Interviewer: The target is a DUF2922 domain-containing protein from Thermanaerovibrio, with this sequence: MKTLRMEFSTVEGKKYSVSLPYAKDDLTEAQVRPVMELMVQKGFLAAPVNGVSGCSLVGREVNRLF

The starting nanobody, numbered sequentially along the chain, is: QVQLVESGGGLVQAGGSLKVSCAASGRTSSIFATAWFRQAPGKEREFVSGILWTGMTLYADSVKGRFTISRDNTKNTVSLQMDSLKPEDTAVYYCAAVVRPRGSMDDVDSYEYWGQGTQVTVSS

The predicted pose of the binder on its target:
Amino acid sequence: MKTLRMEFSTVEGKKYSVSLPYAKDDLTEAQVRPVMELMVQKGFLAAPVNGVSGCSLVGREVNRLF
Amino acid sequence: QVQLVESGGGLVQAGGSLKVSCAASGRTSSIFATAWFRQAPGKEREFVSGILWTGMTLYADSVKGRFTISRDNTKNTVSLQMDSLKPEDTAVYYCAAVVRPRGSMDDVDSYEYWGQGTQVTVSS
């Protein structure tokens, strides 16, 4: 099991992240990106966010998905 | 604002089952995640299980396969079905929720709203 780290950029250029522990090892960009865009759209984020900036599966290795 | 009230705790013998429930009220449509944490005497509060607004579920390794988290959106209730209980599961179980998440969803500090807790005791 790995941790999914979702990164967003703020309008001030700072980074903002939310992580989901116990994530499946085989998650793909196609599965994750729409969820992250929906998070922005629904206003779940604590800061003014202008978009998604990346995501990673983190364990002993970091696997950058985009 | 969100309010959380747990129920369903009690005394059960090892190998038994118990269901705890968390009723949410207030601005429940804004909840990103609801989770169960537990705290045994002398230990820190630890993550047990969570459910995201999408329905995605998370389980700590120590409970995976034995516990099942579920949500009833019509009743605004999140429940934790606990099977194959062990004495080590004895703890106060807390319901927690977050509207605007930051950090990891297994971290106590990531959650904004907390219930009062319900005692689960598993006897040998």

Designer: All structures and binding effects here are computed predictions, untested by experiment.

Interviewer: What happens when the binder's glycine 103, in CDR3, is mutated to serine?

Designer: Predicted binding is essentially unchanged, so we keep the starting design. Gly103 forms backbone hydrogen bonds with the target's strand at Ser17 and Ser19, and serine retains only the Ser19 pairing. Nearby, the binder's Arg102 trades target Tyr16 for Ala46, and its Pro101 loses contact with target Phe44.

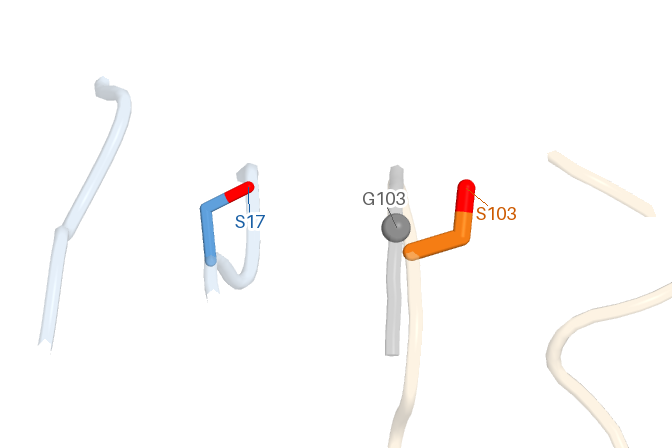
Glycine 103 to serine beside target Ser17, with the old side chain gray, the new one orange and target residues blue. These views use one predicted model apiece and draw its polar contacts as dashes; only those that persist from model to model count as bonds in the text.

Interviewer: And methionine 105 to serine, in the same loop?

Designer: Predicted binding is much weaker, with no reliable placement of the nanobody. Met105 pairs its backbone with target Ser19 and rests against Leu20. Serine could still offer that backbone, so the likely loss is the long hydrophobic side chain.

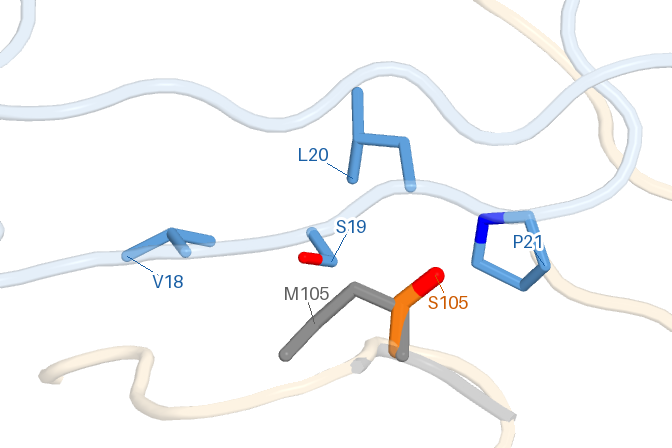
Methionine 105 to serine, with target Val18, Ser19, Leu20 and Pro21.

Interviewer: What about tyrosine 59 to phenylalanine in CDR2?

Designer: It ranks about level with the current lead and isn't adopted. Either ring only grazes the target's Tyr22, which suggests the hydroxyl contributes little.

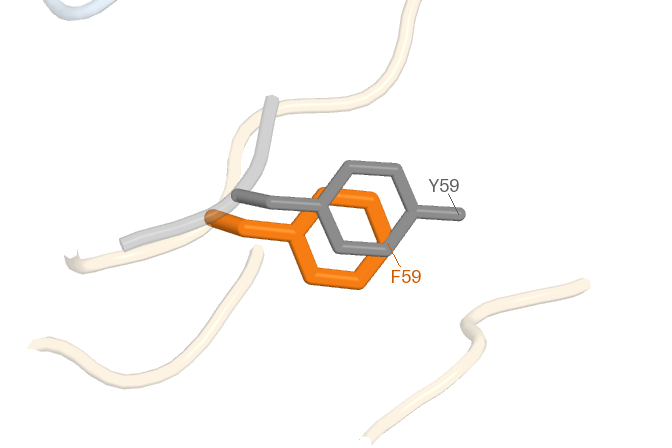
Tyrosine 59 to phenylalanine, with no target residue near enough to draw.

Interviewer: How does the reverse exchange fare in CDR1, phenylalanine 32 to tyrosine?

Designer: The modelled interface deteriorates sharply, leaving no dependable bound structure. Phe32 lies against the target's Val18, Met39 and Phe44, all hydrophobic. An added hydroxyl probably finds neither room nor a hydrogen-bond partner there.

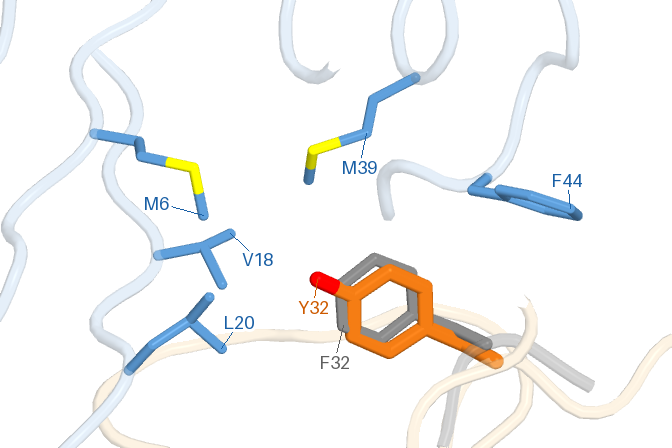
Phenylalanine 32 to tyrosine, with target Met6, Val18, Leu20, Met39 and Phe44.

Interviewer: Back in CDR3, what does aspartate 106 to tryptophan do?

Designer: That candidate ranks far lower, and its position on the target is uncertain. Asp106 sits against target Pro21. Aromatic rings often stack well on proline, but tryptophan may simply be too large for this spot.

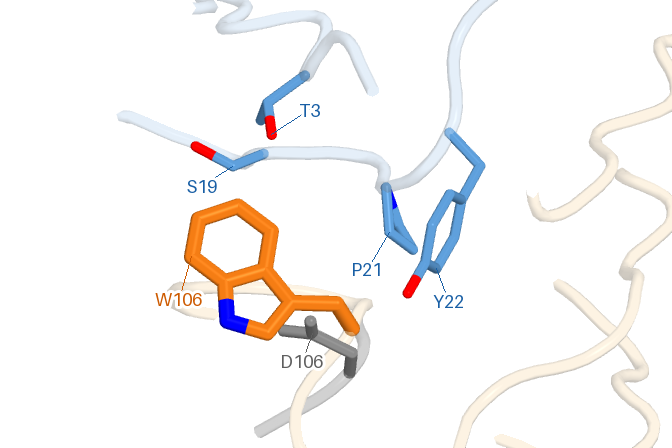
Aspartate 106 to tryptophan, with target Thr3, Ser19, Pro21 and Tyr22.

Interviewer: And proline 101 to histidine?

Designer: It is predicted to impair binding severely, and no convincing complex emerges. Pro101 contacts the target's Val18 and Phe44 while its backbone hydrogen-bonds to Tyr16. A bigger, polar ring plausibly crowds this close, hydrophobic approach.

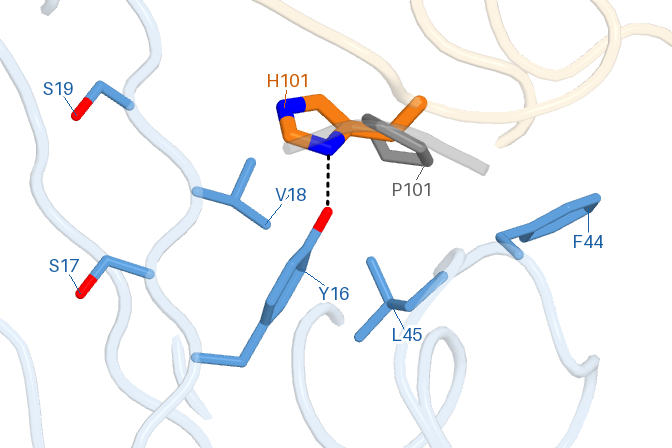
Proline 101 to histidine, with target Tyr16, Ser17, Val18, Ser19, Phe44 and Leu45.

Interviewer: What about its neighbor, arginine 100 to histidine?

Designer: This candidate is predicted to bind more tightly and becomes the current lead. Arg100 lies along the target loop at Phe44, Leu45 and Ala46. Histidine gives up Leu45, keeps the others and adds a hydrogen bond to the Phe44 backbone. The binder's Trp53 also picks up target Lys42. A compact ring may suit this uncharged stretch better than a long, charged chain.

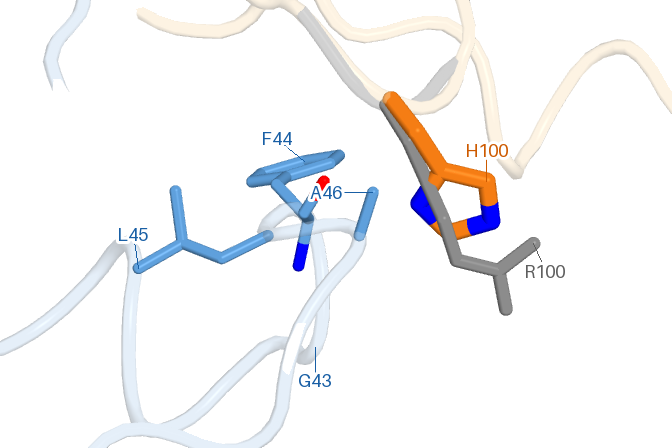
Arginine 100 to histidine, with target Gly43, Phe44, Leu45 and Ala46.

Interviewer: With His100 in place, suppose we combine valine 99 to histidine, arginine 102 to tryptophan and glycine 103 to tyrosine.

Designer: Predicted binding is far weaker, and the docking becomes unreliable. In the current lead, Val99 only brushes target Phe44, Arg102 leans on Tyr16, and Gly103 pairs with Ser17 and Ser19. So much added bulk could disturb the backbone pairing, but no single mutation can be blamed.

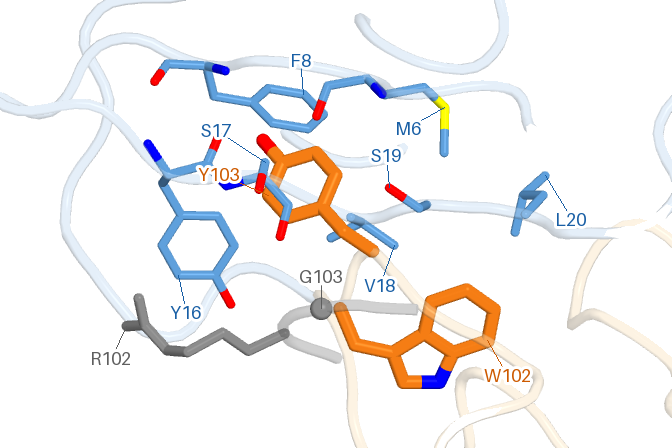
Glycine 103 to tyrosine and arginine 102 to tryptophan, overlaid on the earlier pose, with target Met6, Phe8 and Tyr16 through Leu20.

Interviewer: How does leucine 58 to aspartate do, in CDR2?

Designer: It ranks much lower, with no trustworthy binding arrangement. Leu58 makes only glancing contact with target Pro21, so the contacts hardly explain a drop this large. A charge beside that nonpolar ring may be costly, or the leucine may support the binder's own structure.

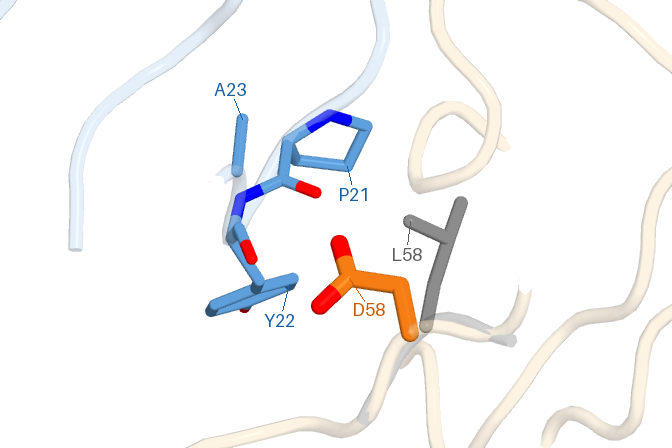
Leucine 58 to aspartate, overlaid on the earlier pose, with target Pro21, Tyr22 and Ala23.

Interviewer: What does phenylalanine 32 to tyrosine do now that His100 is present?

Designer: Again it is predicted to impair binding greatly, and the complex is poorly defined. Phe32 still meets the target's Met39 and Phe44. The same result in both backgrounds supports the inference that this patch doesn't accommodate the hydroxyl.

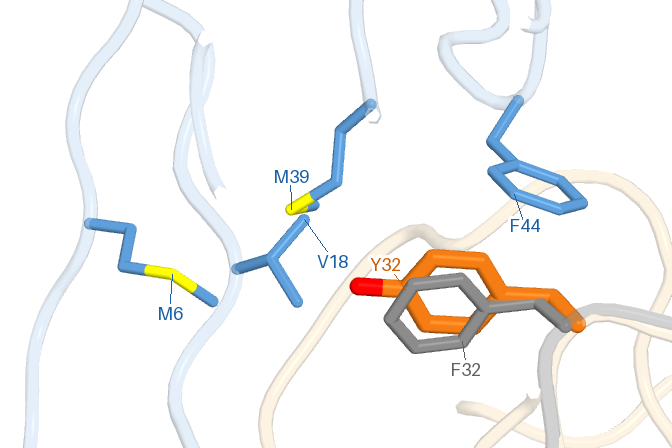
Phenylalanine 32 to tyrosine, overlaid on the earlier pose, with target Met6, Val18, Met39 and Phe44.

Interviewer: What about isoleucine 31 to valine, arginine 102 to phenylalanine and methionine 105 to tryptophan together?

Designer: The modelled interface deteriorates badly, and no clear orientation remains. Ile31, in CDR1, scarcely reaches target Phe44, while Arg102 contacts Tyr16 and Met105 engages Ser19 and Leu20. New aromatic rings might crowd the target's strand, though their effects can't be separated from each other or from the valine's.

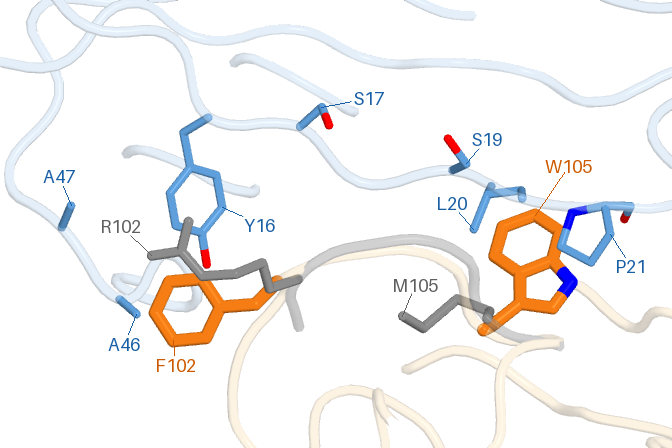
Arginine 102 to phenylalanine and methionine 105 to tryptophan, overlaid on the earlier pose, with target Tyr16, Ser17, Ser19, Leu20, Pro21, Ala46 and Ala47.

Interviewer: And glycine 103 to proline alone?

Designer: This candidate is predicted to bind far more weakly, without a credible bound position. Gly103 pairs with target Ser17 and Ser19 through its backbone. Proline lacks the amide hydrogen and restricts the chain's shape, which could explain why it disrupts a position where serine is tolerated.

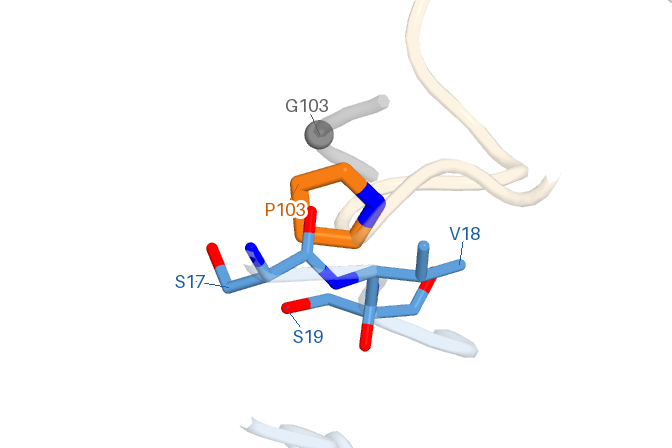
Glycine 103 to proline, overlaid on the earlier pose, with target Ser17, Val18 and Ser19.

Interviewer: What happens with proline 101 to alanine?

Designer: Predicted binding is much stronger, and this becomes the current lead. Ala101 keeps the hydrogen bond to target Tyr16 and the contact with Val18. In place of proline's packing against Phe44, it forms backbone-to-backbone hydrogen bonds with Phe44 and Ala46. Removing the ring frees an amide hydrogen, and the small methyl probably lets the loop settle closely, as histidine's bulk would not.

The binder's Arg102 also gains target Ala46. Its His100 loses both the hydrogen bond and the packing with Phe44, and Trp53 lets go of Lys42, so those earlier gains appear dispensable here.

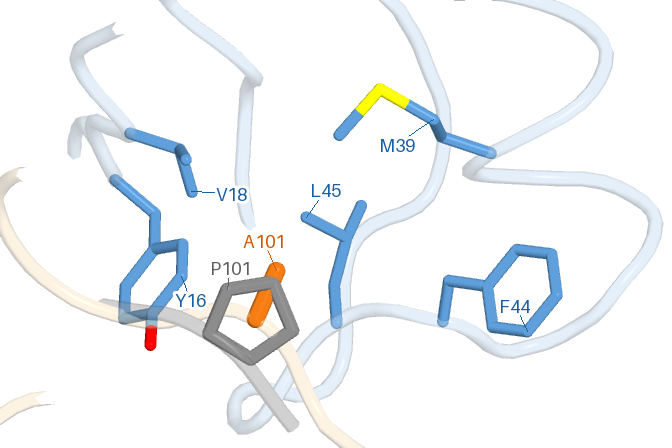
Proline 101 to alanine, with target Tyr16, Val18, Met39, Phe44 and Leu45.

Interviewer: Keeping His100 and Ala101, what about serine 104 to histidine, methionine 105 to leucine and aspartate 106 to isoleucine?

Designer: The modelled interface improves, and all three mutations enter the current lead. Ser104 only skims the target's Ser19 and Pro21, whereas histidine rests against both and reaches Thr3, with which it hydrogen-bonds. Leu105 preserves methionine's Ser19 pairing and Leu20 contact. Ile106 keeps Pro21 and adds Tyr22, rings that should suit a hydrophobic side chain.

Elsewhere, the binder's Phe47 and Leu58 settle against target Pro21, while its Met56 leaves Leu20. The credit belongs to the combination, since none of these mutations appears alone.

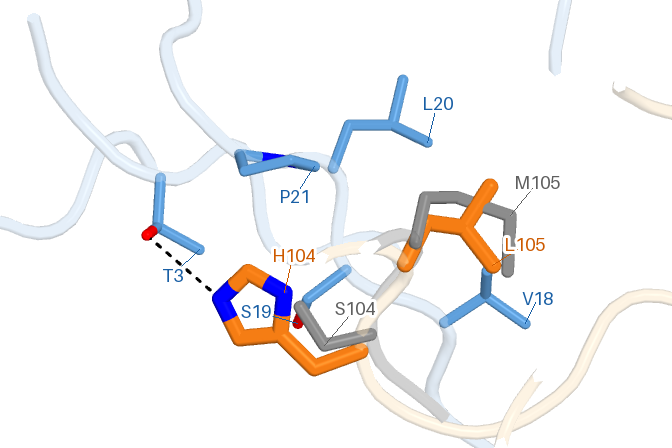
Methionine 105 to leucine and serine 104 to histidine, with target Thr3, Val18, Ser19, Leu20 and Pro21.

Interviewer: On that background, how does phenylalanine 32 to isoleucine fare?

Designer: It ranks far lower, with its placement left in doubt. Isoleucine is hydrophobic, but shorter and branched, so it probably can't reproduce the flat ring's fit against target Met39 and Phe44. Taken with the tyrosine results, this suggests that shape matters as well as polarity.

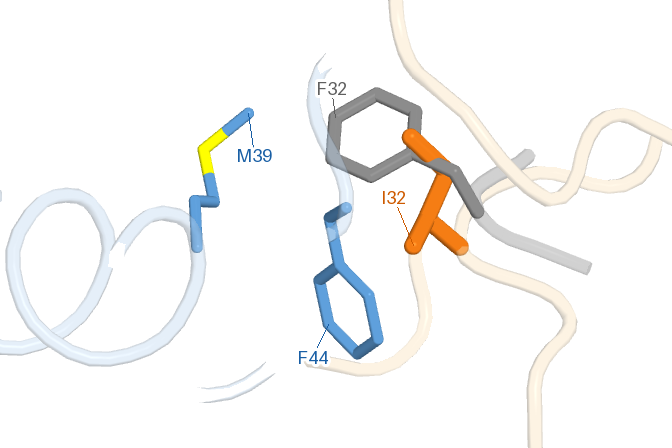
Phenylalanine 32 to isoleucine, with target Met39 and Phe44.

Interviewer: And leucine 105 to aspartate?

Designer: Predicted binding is much weaker, and the model finds no secure fit. Leu105 pairs with target Ser19 and covers Leu20. Aspartate would press a charge against that nonpolar side chain. With methionine and leucine accepted, and serine and aspartate not, this position seems to need hydrophobic packing.

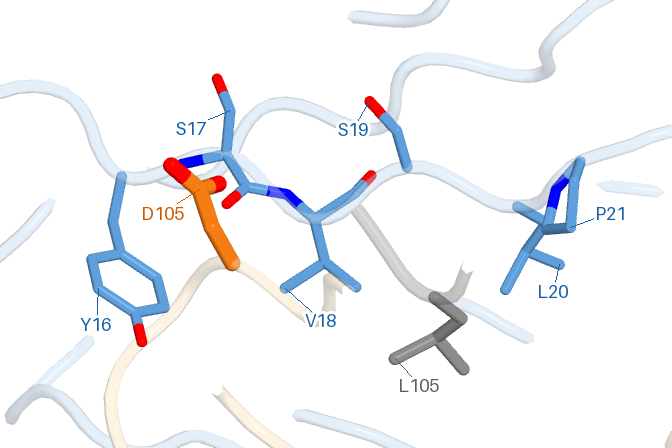
Leucine 105 to aspartate, overlaid on the earlier pose, with target Tyr16 through Pro21.

Interviewer: What about alanine 101 to tryptophan?

Designer: The candidate is predicted to bind far more weakly and has no well-defined place on the target. Ala101 tucks against target Val18, its backbone bonded to Tyr16, Phe44 and Ala46. Tryptophan's bulk would likely push those partners apart, in keeping with the histidine result here.

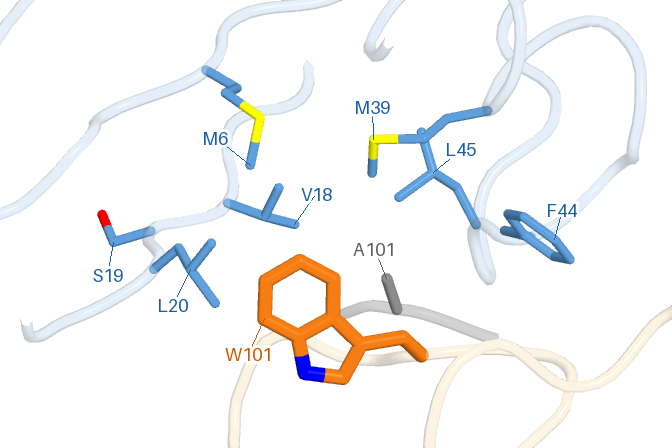
Alanine 101 to tryptophan, with target Met6, Val18, Ser19, Leu20, Met39, Phe44 and Leu45.

Interviewer: Which design comes out best overall?

Designer: The one carrying His100, Ala101, His104, Leu105 and Ile106, all in CDR3. It ranks far higher than the start, and its interface is predicted with confidence. Its sequence is: QVQLVESGGGLVQAGGSLKVSCAASGRTSSIFATAWFRQAPGKEREFVSGILWTGMTLYADSVKGRFTISRDNTKNTVSLQMDSLKPEDTAVYYCAAVVHARGHLIDVDSYEYWGQGTQVTVSS

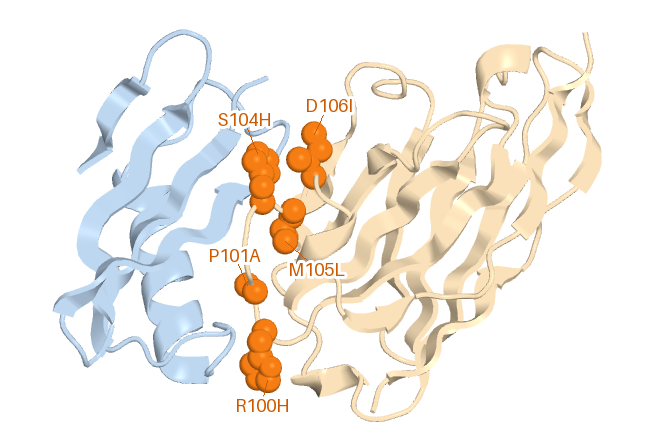
The final complex, with the target pale blue, the binder pale orange and side chains that differ from the start as orange spheres.

Interviewer: So what does this target want from a binder?

Designer: The predictions favor a CDR3 whose backbone lies close to the target. That means small Ala101 bonding to target Tyr16, Phe44 and Ala46, and positions 103 and 105 pairing with Ser19. Glycine or serine suits 103, and methionine or leucine at 105 covers target Leu20. Histidine is preferred to arginine at 100, beside the target's Leu45 and Ala46. His104 and Ile106, favored together with Leu105, extend the contact to target Thr3 and Tyr22.

Around that loop, the models keep largely hydrophobic support. The binder's Phe32 and Trp53 meet target Met39 and Phe44, with Trp53 also reaching Val35. Its Leu52 contacts Leu20, Leu58 contacts Pro21, and framework Phe47, Ala60 and Asp61 lie against Tyr22.

The predictions argue against tyrosine or isoleucine at binder position 32, aspartate at 58, large rings at 101, proline at 103, small polar or acidic residues at 105, and tryptophan at 106.